Substitutions in an antibody Fv against a Vibrionaceae periplasmic protein

The target is a periplasmic protein from Vibrionaceae, possibly a single domain of it. The site is mostly helical, with a hydrophobic stretch at the C-terminal end bordered by charged side chains.

Target sequence: MKKYLLIPILMLSFNAFAEVTKDDVNAMRKEVKAMTKEEVTAKHIELFEAVKADPSEKNCDAFGAFDKASLREKKIDLMDMEAQKRGYDVSMACL

Starting Fv: VH: QVQLVQSGAELKKPGSSVKVSCKASGYTLTKDFINWVKQAPGQGLEWIGRINAGSGTAHYNQDFKDKATLTVDKSTNTAYMELSSLRSEDTAVYYCARLDIDSRVDWGQGTLVTVSS VL: DIQMTQSPSTLSASVGDRVTITCKASENIDNYLSWYQQKPGKAPKLLIYGASLLQTGVPSRFSGSGSGTDFTLTISSLQPDDFATYYCGQTFGNQWTFGQGTKVEVK

All structures and binding changes here are computed predictions rather than measurements. Numbering is sequential along each chain. Binder residues are marked VH or VL, and all others belong to the target.

1. The modeled complex suggests that VH Arg50→Tyr and Arg104→Phe with VL Leu53→Ile and Thr91→Leu, versus the starting design, greatly loosen binding. Originally, VH Arg50 in CDR-H2 rests on target Leu95, and VH Arg104 in CDR-H3 forms a salt bridge with Asp89. VL Leu53 in CDR-L2 meets Met81 and Lys85, while VL Thr91 in CDR-L3 hydrogen-bonds to Ser91. The variant cannot be placed reliably. Phenylalanine and leucine cannot supply those polar links, which may contribute.

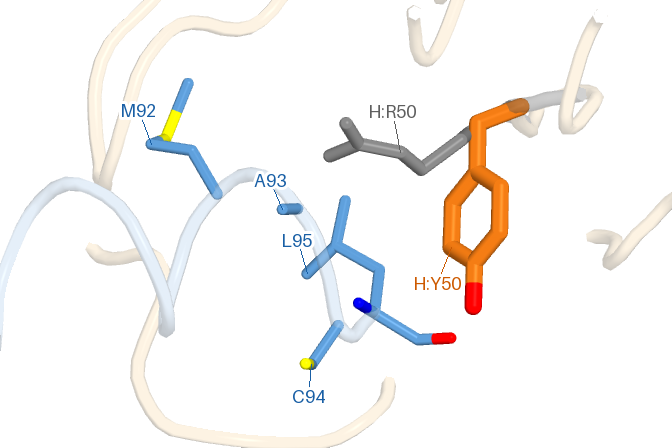
VH Arg50→Tyr is laid onto the earlier pose, with the old side chain gray, the new one orange, and target Met92, Ala93, Cys94 and Leu95 blue. These views use one predicted model apiece and draw its polar contacts as dashes; the text goes by what most predictions agree on, which may be fewer bonds.

2. Predicted binding after VL Ser34→Leu and Asn94→Pro is far worse than that of the running best. VL Ser34 in CDR-L1 only grazes target Tyr88, as VL Asn94 in CDR-L3 does Glu19 and Leu95. The new pose is uncertain, and such faint contacts explain little. Added bulk or proline's restricted backbone might distort the loops.

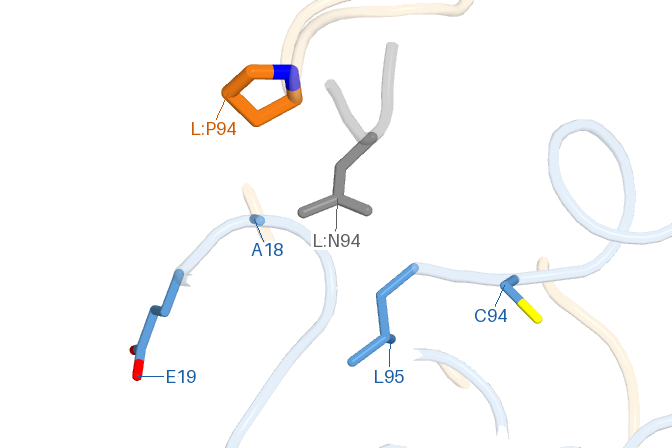
VL Asn94→Pro is shown with target Glu19, Cys94 and Leu95.

3. Under VH Arg50→Met, His59→Trp and Asp102→Glu with VL Leu53→Asn, computed affinity moves sharply downward. VH His59 in CDR-H2 and VH Asp102 in CDR-H3 have no steady target partner to lose. The other substitutions remove a positive charge beside the target's terminal Leu95 and a hydrophobic side chain beside Met81. Either could matter, but no dependable pose emerges to show it.

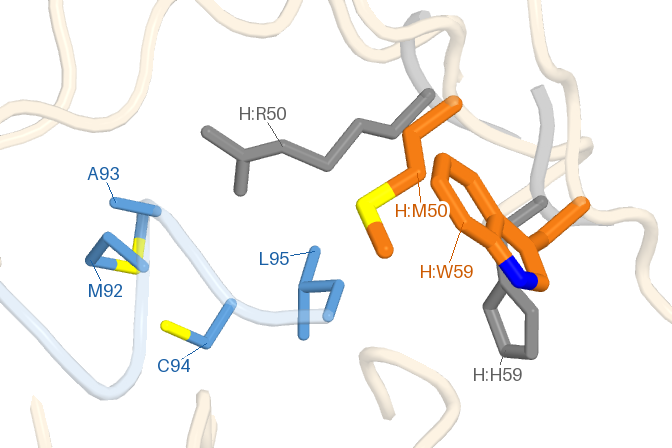
VH His59→Trp and Arg50→Met are overlaid on the earlier pose near target Met92 through Leu95.

4. The predicted outcome of VH Phe33→Gly with VL Ser52→Ala, Phe92→Ile and Asn94→Ser is a loss of target engagement. Beforehand, VH Phe33 in CDR-H1 lies against target Pro55 and VL Phe92 in CDR-L3 against Lys68, whereas VL Ser52 in CDR-L2 and VL Asn94 make only glancing contact. Removing both aromatic rings plausibly costs packing surface, though the variant's placement is unresolved.

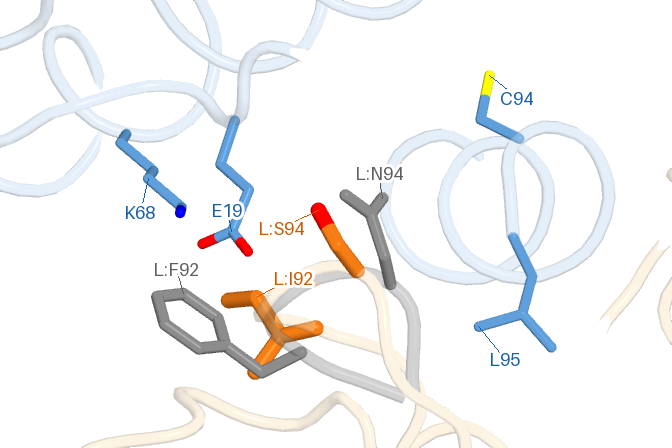
VL Phe92→Ile and Asn94→Ser appear with target Glu19, Lys68 and Leu95.

5. Compared with the running best, the binder carrying VH Phe33→Gly and Leu99→Gln with VL Asn28→Tyr and Leu53→Asn shows a large loss of predicted affinity. VH Leu99 in CDR-H3 originally covers target Met92, and VL Asn28 in CDR-L1 brushes Arg72. The new contacts cannot be assigned, but polar amides are probably poor replacements for leucines that face Met92 and Met81.

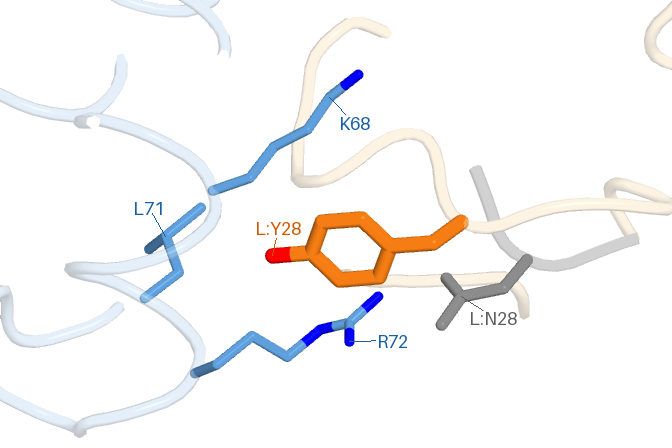
VL Asn28→Tyr is overlaid on the earlier pose beside target Lys68, Leu71 and Arg72.

6. Modeling suggests that VL Tyr32→Ile, versus the running best, loosens binding. This CDR-L1 tyrosine hydrogen-bonds to target Asp67 and sits against Ser91. The variant has no trustworthy pose, but the substitution stands alone, so the loss likely reflects the missing hydroxyl, the missing ring, or both.

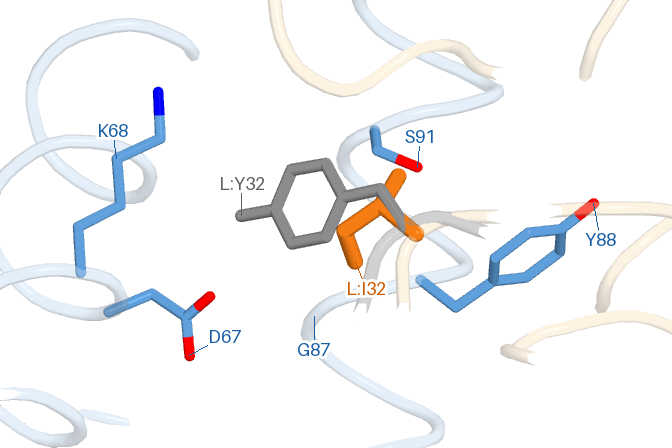
VL Tyr32→Ile is shown with target Asp67, Tyr88 and Ser91.

7. Binding after VH Arg50→Trp and Arg104→Leu is predicted to be far worse than that of the running best. The arginines that meet target Leu95 and Asp89 both become hydrophobic, and the Fv finds no clear placement. Their charges may suit the nearby carboxylates, even though VH Arg104 also lies close to positive Lys85. Neither substitution is tested alone.

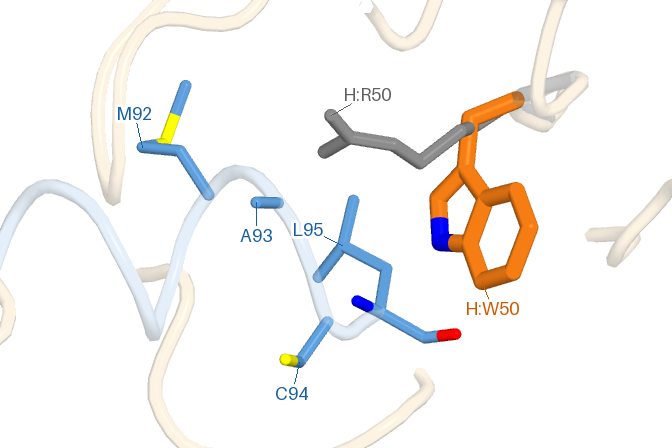
VH Arg50→Trp is overlaid on the earlier pose near target Met92 through Leu95.

8. Under VH Leu99→Ile, predicted affinity moves strongly upward. Both isomers press against target Met92 from CDR-H3. Elsewhere, VL Asn31 loses its hydrogen bond to Gln84 and VH Asp102 approaches the like-charged Asp89, so the contacts do not explain the gain. Isoleucine branches nearer the backbone and may steady the loop. This variant becomes the running best.

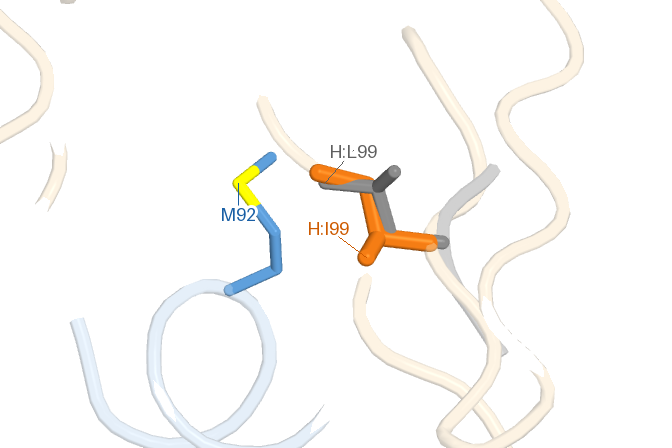
VH Leu99→Ile is shown beside target Met92.

9. The computed outcome of VH Ile101→Leu with VL Asn31→Gly, Phe92→Tyr and Gly93→Leu is improved engagement. In CDR-H3, VH Leu101 keeps target Lys52 and Val90 while trading Phe48 and Asp89 for Val51 and Ala93. In CDR-L3, VL Tyr92 stays on Lys68 and adds a hydrogen bond to Arg72. VL Leu93 reaches Val20, Lys22 and Lys68, where glycine only skimmed Glu19, and VL position 31 in CDR-L1 remains peripheral. The added hydroxyl and nonpolar surface may both help, but credit cannot be divided. All four substitutions carry forward.

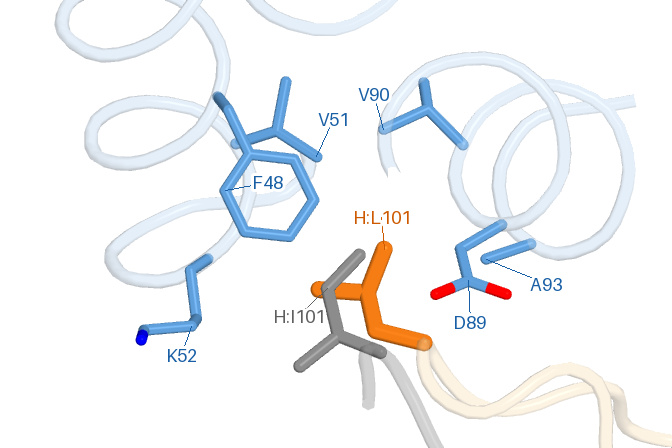
VH Ile101→Leu appears among target Phe48, Val51, Lys52, Val90 and Ala93.

10. Compared with the running best, the binder carrying VL Gly31→Ser shows essentially no change in predicted affinity. Serine hydrogen-bonds to target Gln84, whereas glycine merely grazes Tyr88. A bond at the rim may only replace one to water, and VH Ile99 also loses contact with Leu95 as packing rearranges. Glycine stays.

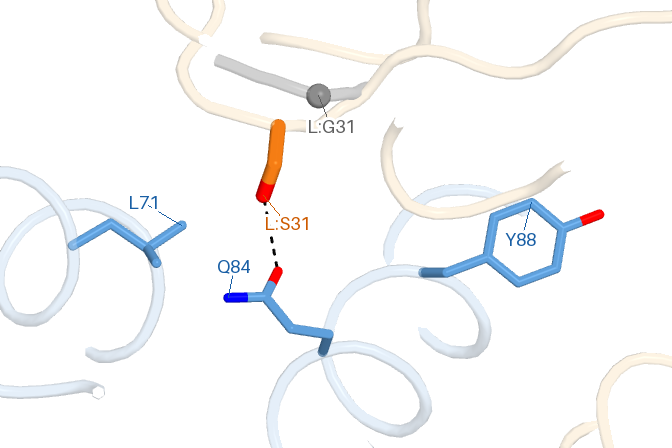
VL Gly31→Ser is shown with target Leu71, Gln84 and Tyr88.

11. The modeled complex suggests that the reversions VH Ile99→Leu and VL Gly31→Asn loosen binding. In the running best, VH Ile99 spans target Met92, Ala93 and Leu95, while leucine retains only Met92. VL Asn31 just brushes Leu71 and Gln84, and neighboring VL Tyr32 comes off Tyr88. The result agrees with the preference for isoleucine in trial 8, although either reversion could contribute.

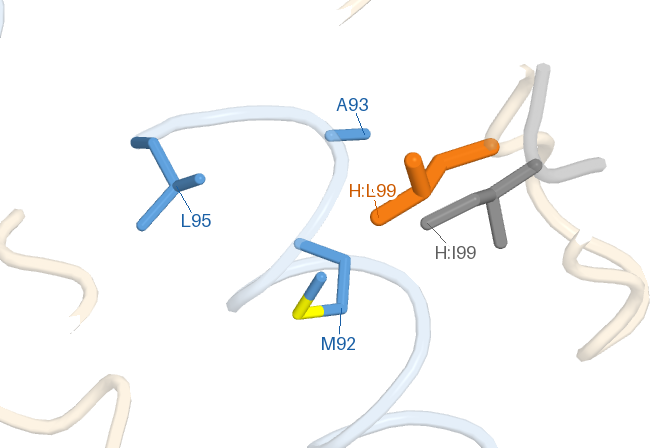
VH Ile99→Leu is shown with target Met92, Ala93 and Leu95.

12. Predicted binding after VH Phe33→Val with VL Asn28→Phe, Asn94→Glu and Gln95→Thr is far worse than that of the running best. Valine gives up the VH ring's packing against target Glu57, Cys60 and Cys94. VL Phe28 loses a backbone hydrogen bond to Arg72, and VL Thr95 in CDR-L3 loses a bond to Glu19. VL Glu94 forfeits asparagine's bonds to the backbone of Val20 and Cys94 and sits near Asp61, where repulsion is likely.

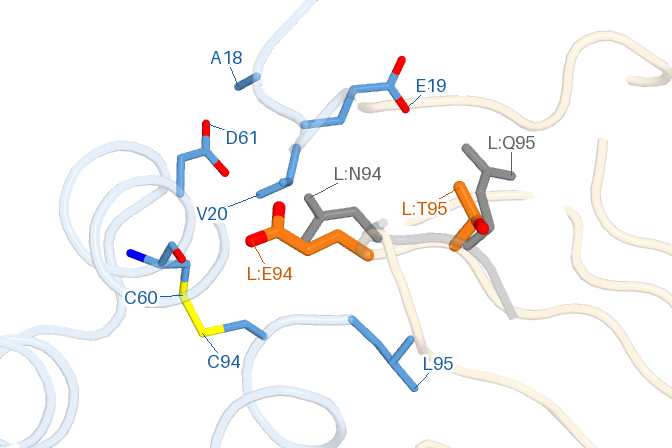
VL Asn94→Glu and Gln95→Thr appear with target Glu19, Val20, Asp61 and Cys94.

13. Under VH Leu101→Tyr, modeled affinity moves steeply downward. Leucine nestles among target Val51, Lys52, Val90 and Ala93, but tyrosine holds no lasting contact. As the only substitution, it suggests that this largely nonpolar patch accepts a compact aliphatic side chain and cannot accommodate a long ring with a polar tip.

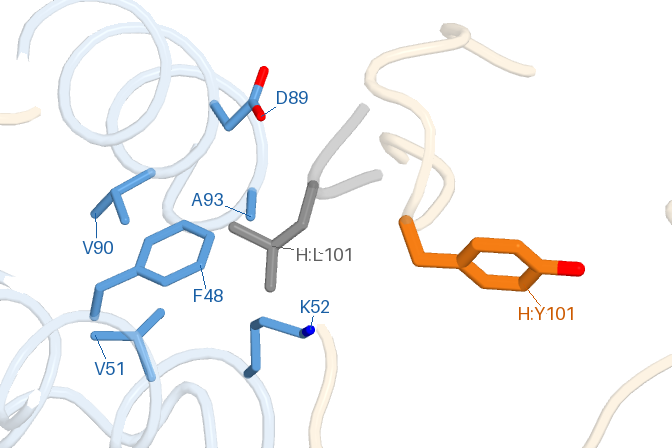
VH Leu101→Tyr is shown with target Val51, Lys52, Val90 and Ala93.

14. The expected outcome of VH Phe33→Met and Leu101→Glu with VL Thr91→His and Trp96→Met is a large loss of engagement. VH Glu101 leaves the patch that leucine occupies, plausibly because a carboxylate suits neither nonpolar surface nor nearby target Asp89. VH Met33 meets Leu95 instead of Glu57, Cys60 and Cys94. In CDR-L3, VL His91 keeps the bond to Ser91 and VL Met96 stays on Leu95. The VH contacts change more, but no single cause is isolated.

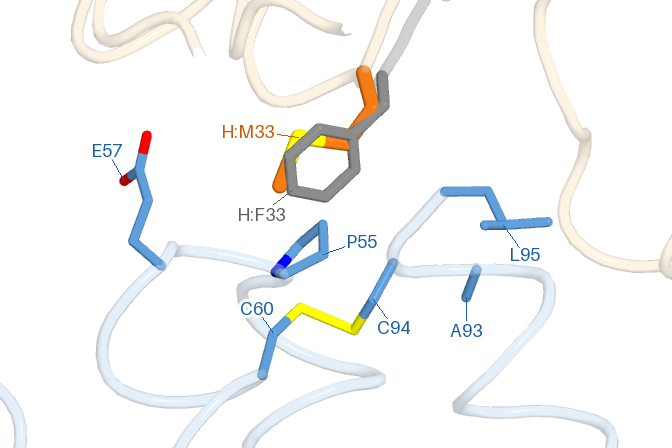
VH Phe33→Met appears with target Glu57, Cys60, Cys94 and Leu95.

15. Compared with the running best, the binder carrying VH Asn35→Trp, Thr57→Leu and Ile99→Leu with VL Asn94→Leu shows a large loss of computed affinity. VH Trp35 in CDR-H1 gains packing against target Met92 and Leu95, yet the pose shifts, perhaps to fit its bulk. VH Leu99 loses Ala93 and Leu95, and VH position 57 in CDR-H2 loses its faint touch on Glu57. VL Leu94 lacks the amide that bonds to the target backbone.

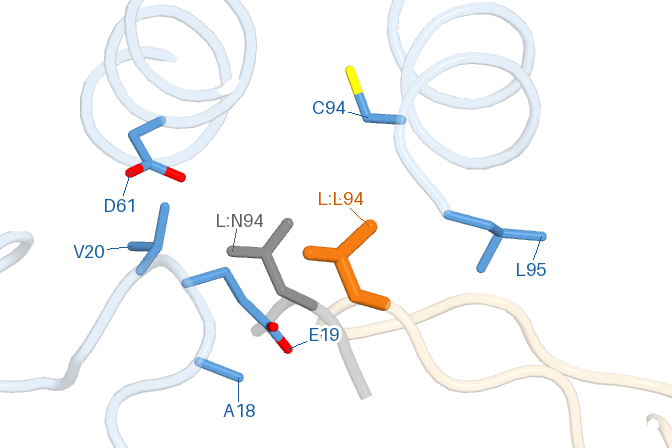
VL Asn94→Leu is shown with target Glu19, Val20, Cys94 and Leu95.

16. The modeled complex suggests that VH Asn35→Thr with VL Leu93→Tyr, versus the running best, tightens binding. VH Thr35 hydrogen-bonds to the backbone of target Leu95, a residue that asparagine scarcely reaches, while VH Arg50 moves its bond from Leu95 to Cys94. VL Tyr93 keeps Val20 and Lys22 but releases Lys68. Better polar pairing at the target's terminus may be responsible, though the tyrosine could contribute too. Both substitutions carry forward.

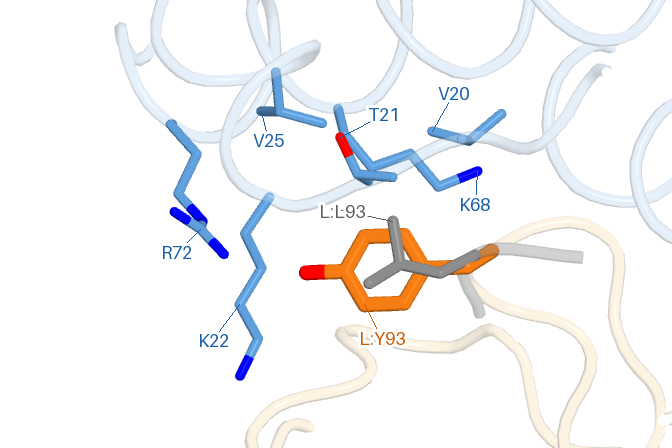
VL Leu93→Tyr appears with target Val20, Lys22, Lys68 and Arg72.

17. Predicted binding after VH Asp32→Asn and VL Gly31→Ala is worse than that of the running best. VH position 32 in CDR-H1 loses a light touch on target Pro55, and VL Ala31 grazes Gln84 instead of Tyr88. The cost may be indirect, since adjacent VH Lys31 loses its contact with Pro55 and its bond to the Ala53 backbone, and VH Phe33 leaves Glu57. Neither substitution is kept.

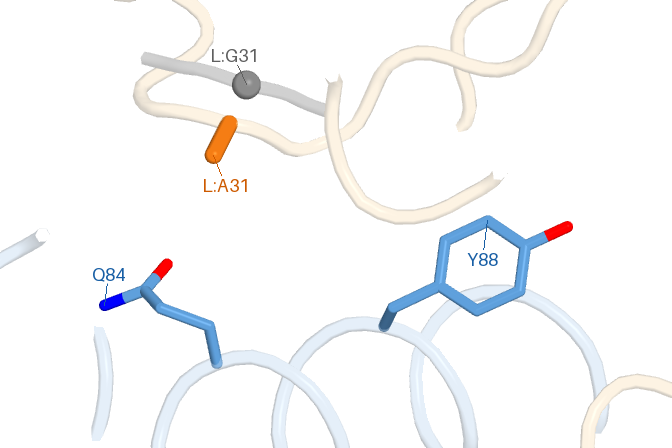
VL Gly31→Ala is shown with target Gln84 and Tyr88.

The best design overall comes from trial 16 and is predicted to bind far better than the start. It carries VH Asn35→Thr, Leu99→Ile and Ile101→Leu with VL Asn31→Gly, Phe92→Tyr and Gly93→Tyr.

Final Fv: VH: QVQLVQSGAELKKPGSSVKVSCKASGYTLTKDFITWVKQAPGQGLEWIGRINAGSGTAHYNQDFKDKATLTVDKSTNTAYMELSSLRSEDTAVYYCARIDLDSRVDWGQGTLVTVSS VL: DIQMTQSPSTLSASVGDRVTITCKASENIDGYLSWYQQKPGKAPKLLIYGASLLQTGVPSRFSGSGSGTDFTLTISSLQPDDFATYYCGQTYYNQWTFGQGTKVEVK

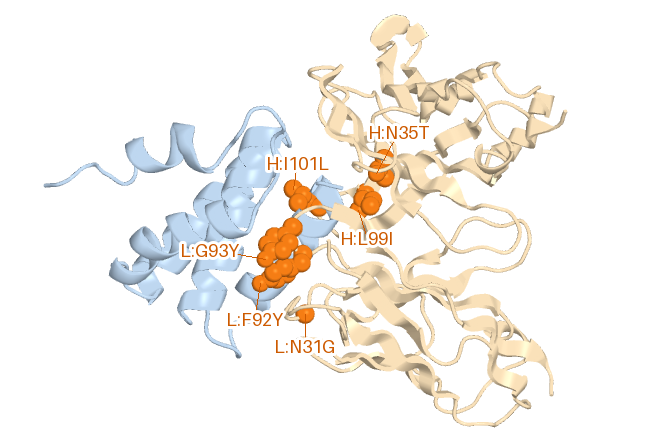
The final complex shows the target in pale blue and the binder in pale orange, with side chains that differ from the start as orange spheres.

The predictions favor compact aliphatic side chains at the center of this interface: isoleucine at VH 99 over target Met92, Ala93 and Leu95, and leucine at VH 101 against Phe48, Val51 and Val90. Around them, they favor hydrogen-bonding groups, with VH Thr35 and Arg50 holding the terminal backbone, the arginine also pairing with Glu57, and VL Tyr32, Thr91, Asn94 and Gln95 engaging target Asp67, Ser91, Cys60 and Glu19, respectively. Aromatic rings cover the flanks, with VH Phe33 against Pro55, Cys60 and Cys94, VL Tyr92 along Lys68, and VL Tyr93 over Val20 and Lys22. VL 31 accepts glycine or serine.

Single substitutions argue most directly against leucine at VH 99, tyrosine at VH 101 and isoleucine at VL 32. With less certainty, because the changes come in groups, the predictions also disfavor acidic side chains at VH 101 or VL 94, bulk at VH 35, removal of the ring at VH 33, and hydrophobic replacements for VH Arg50 and Arg104.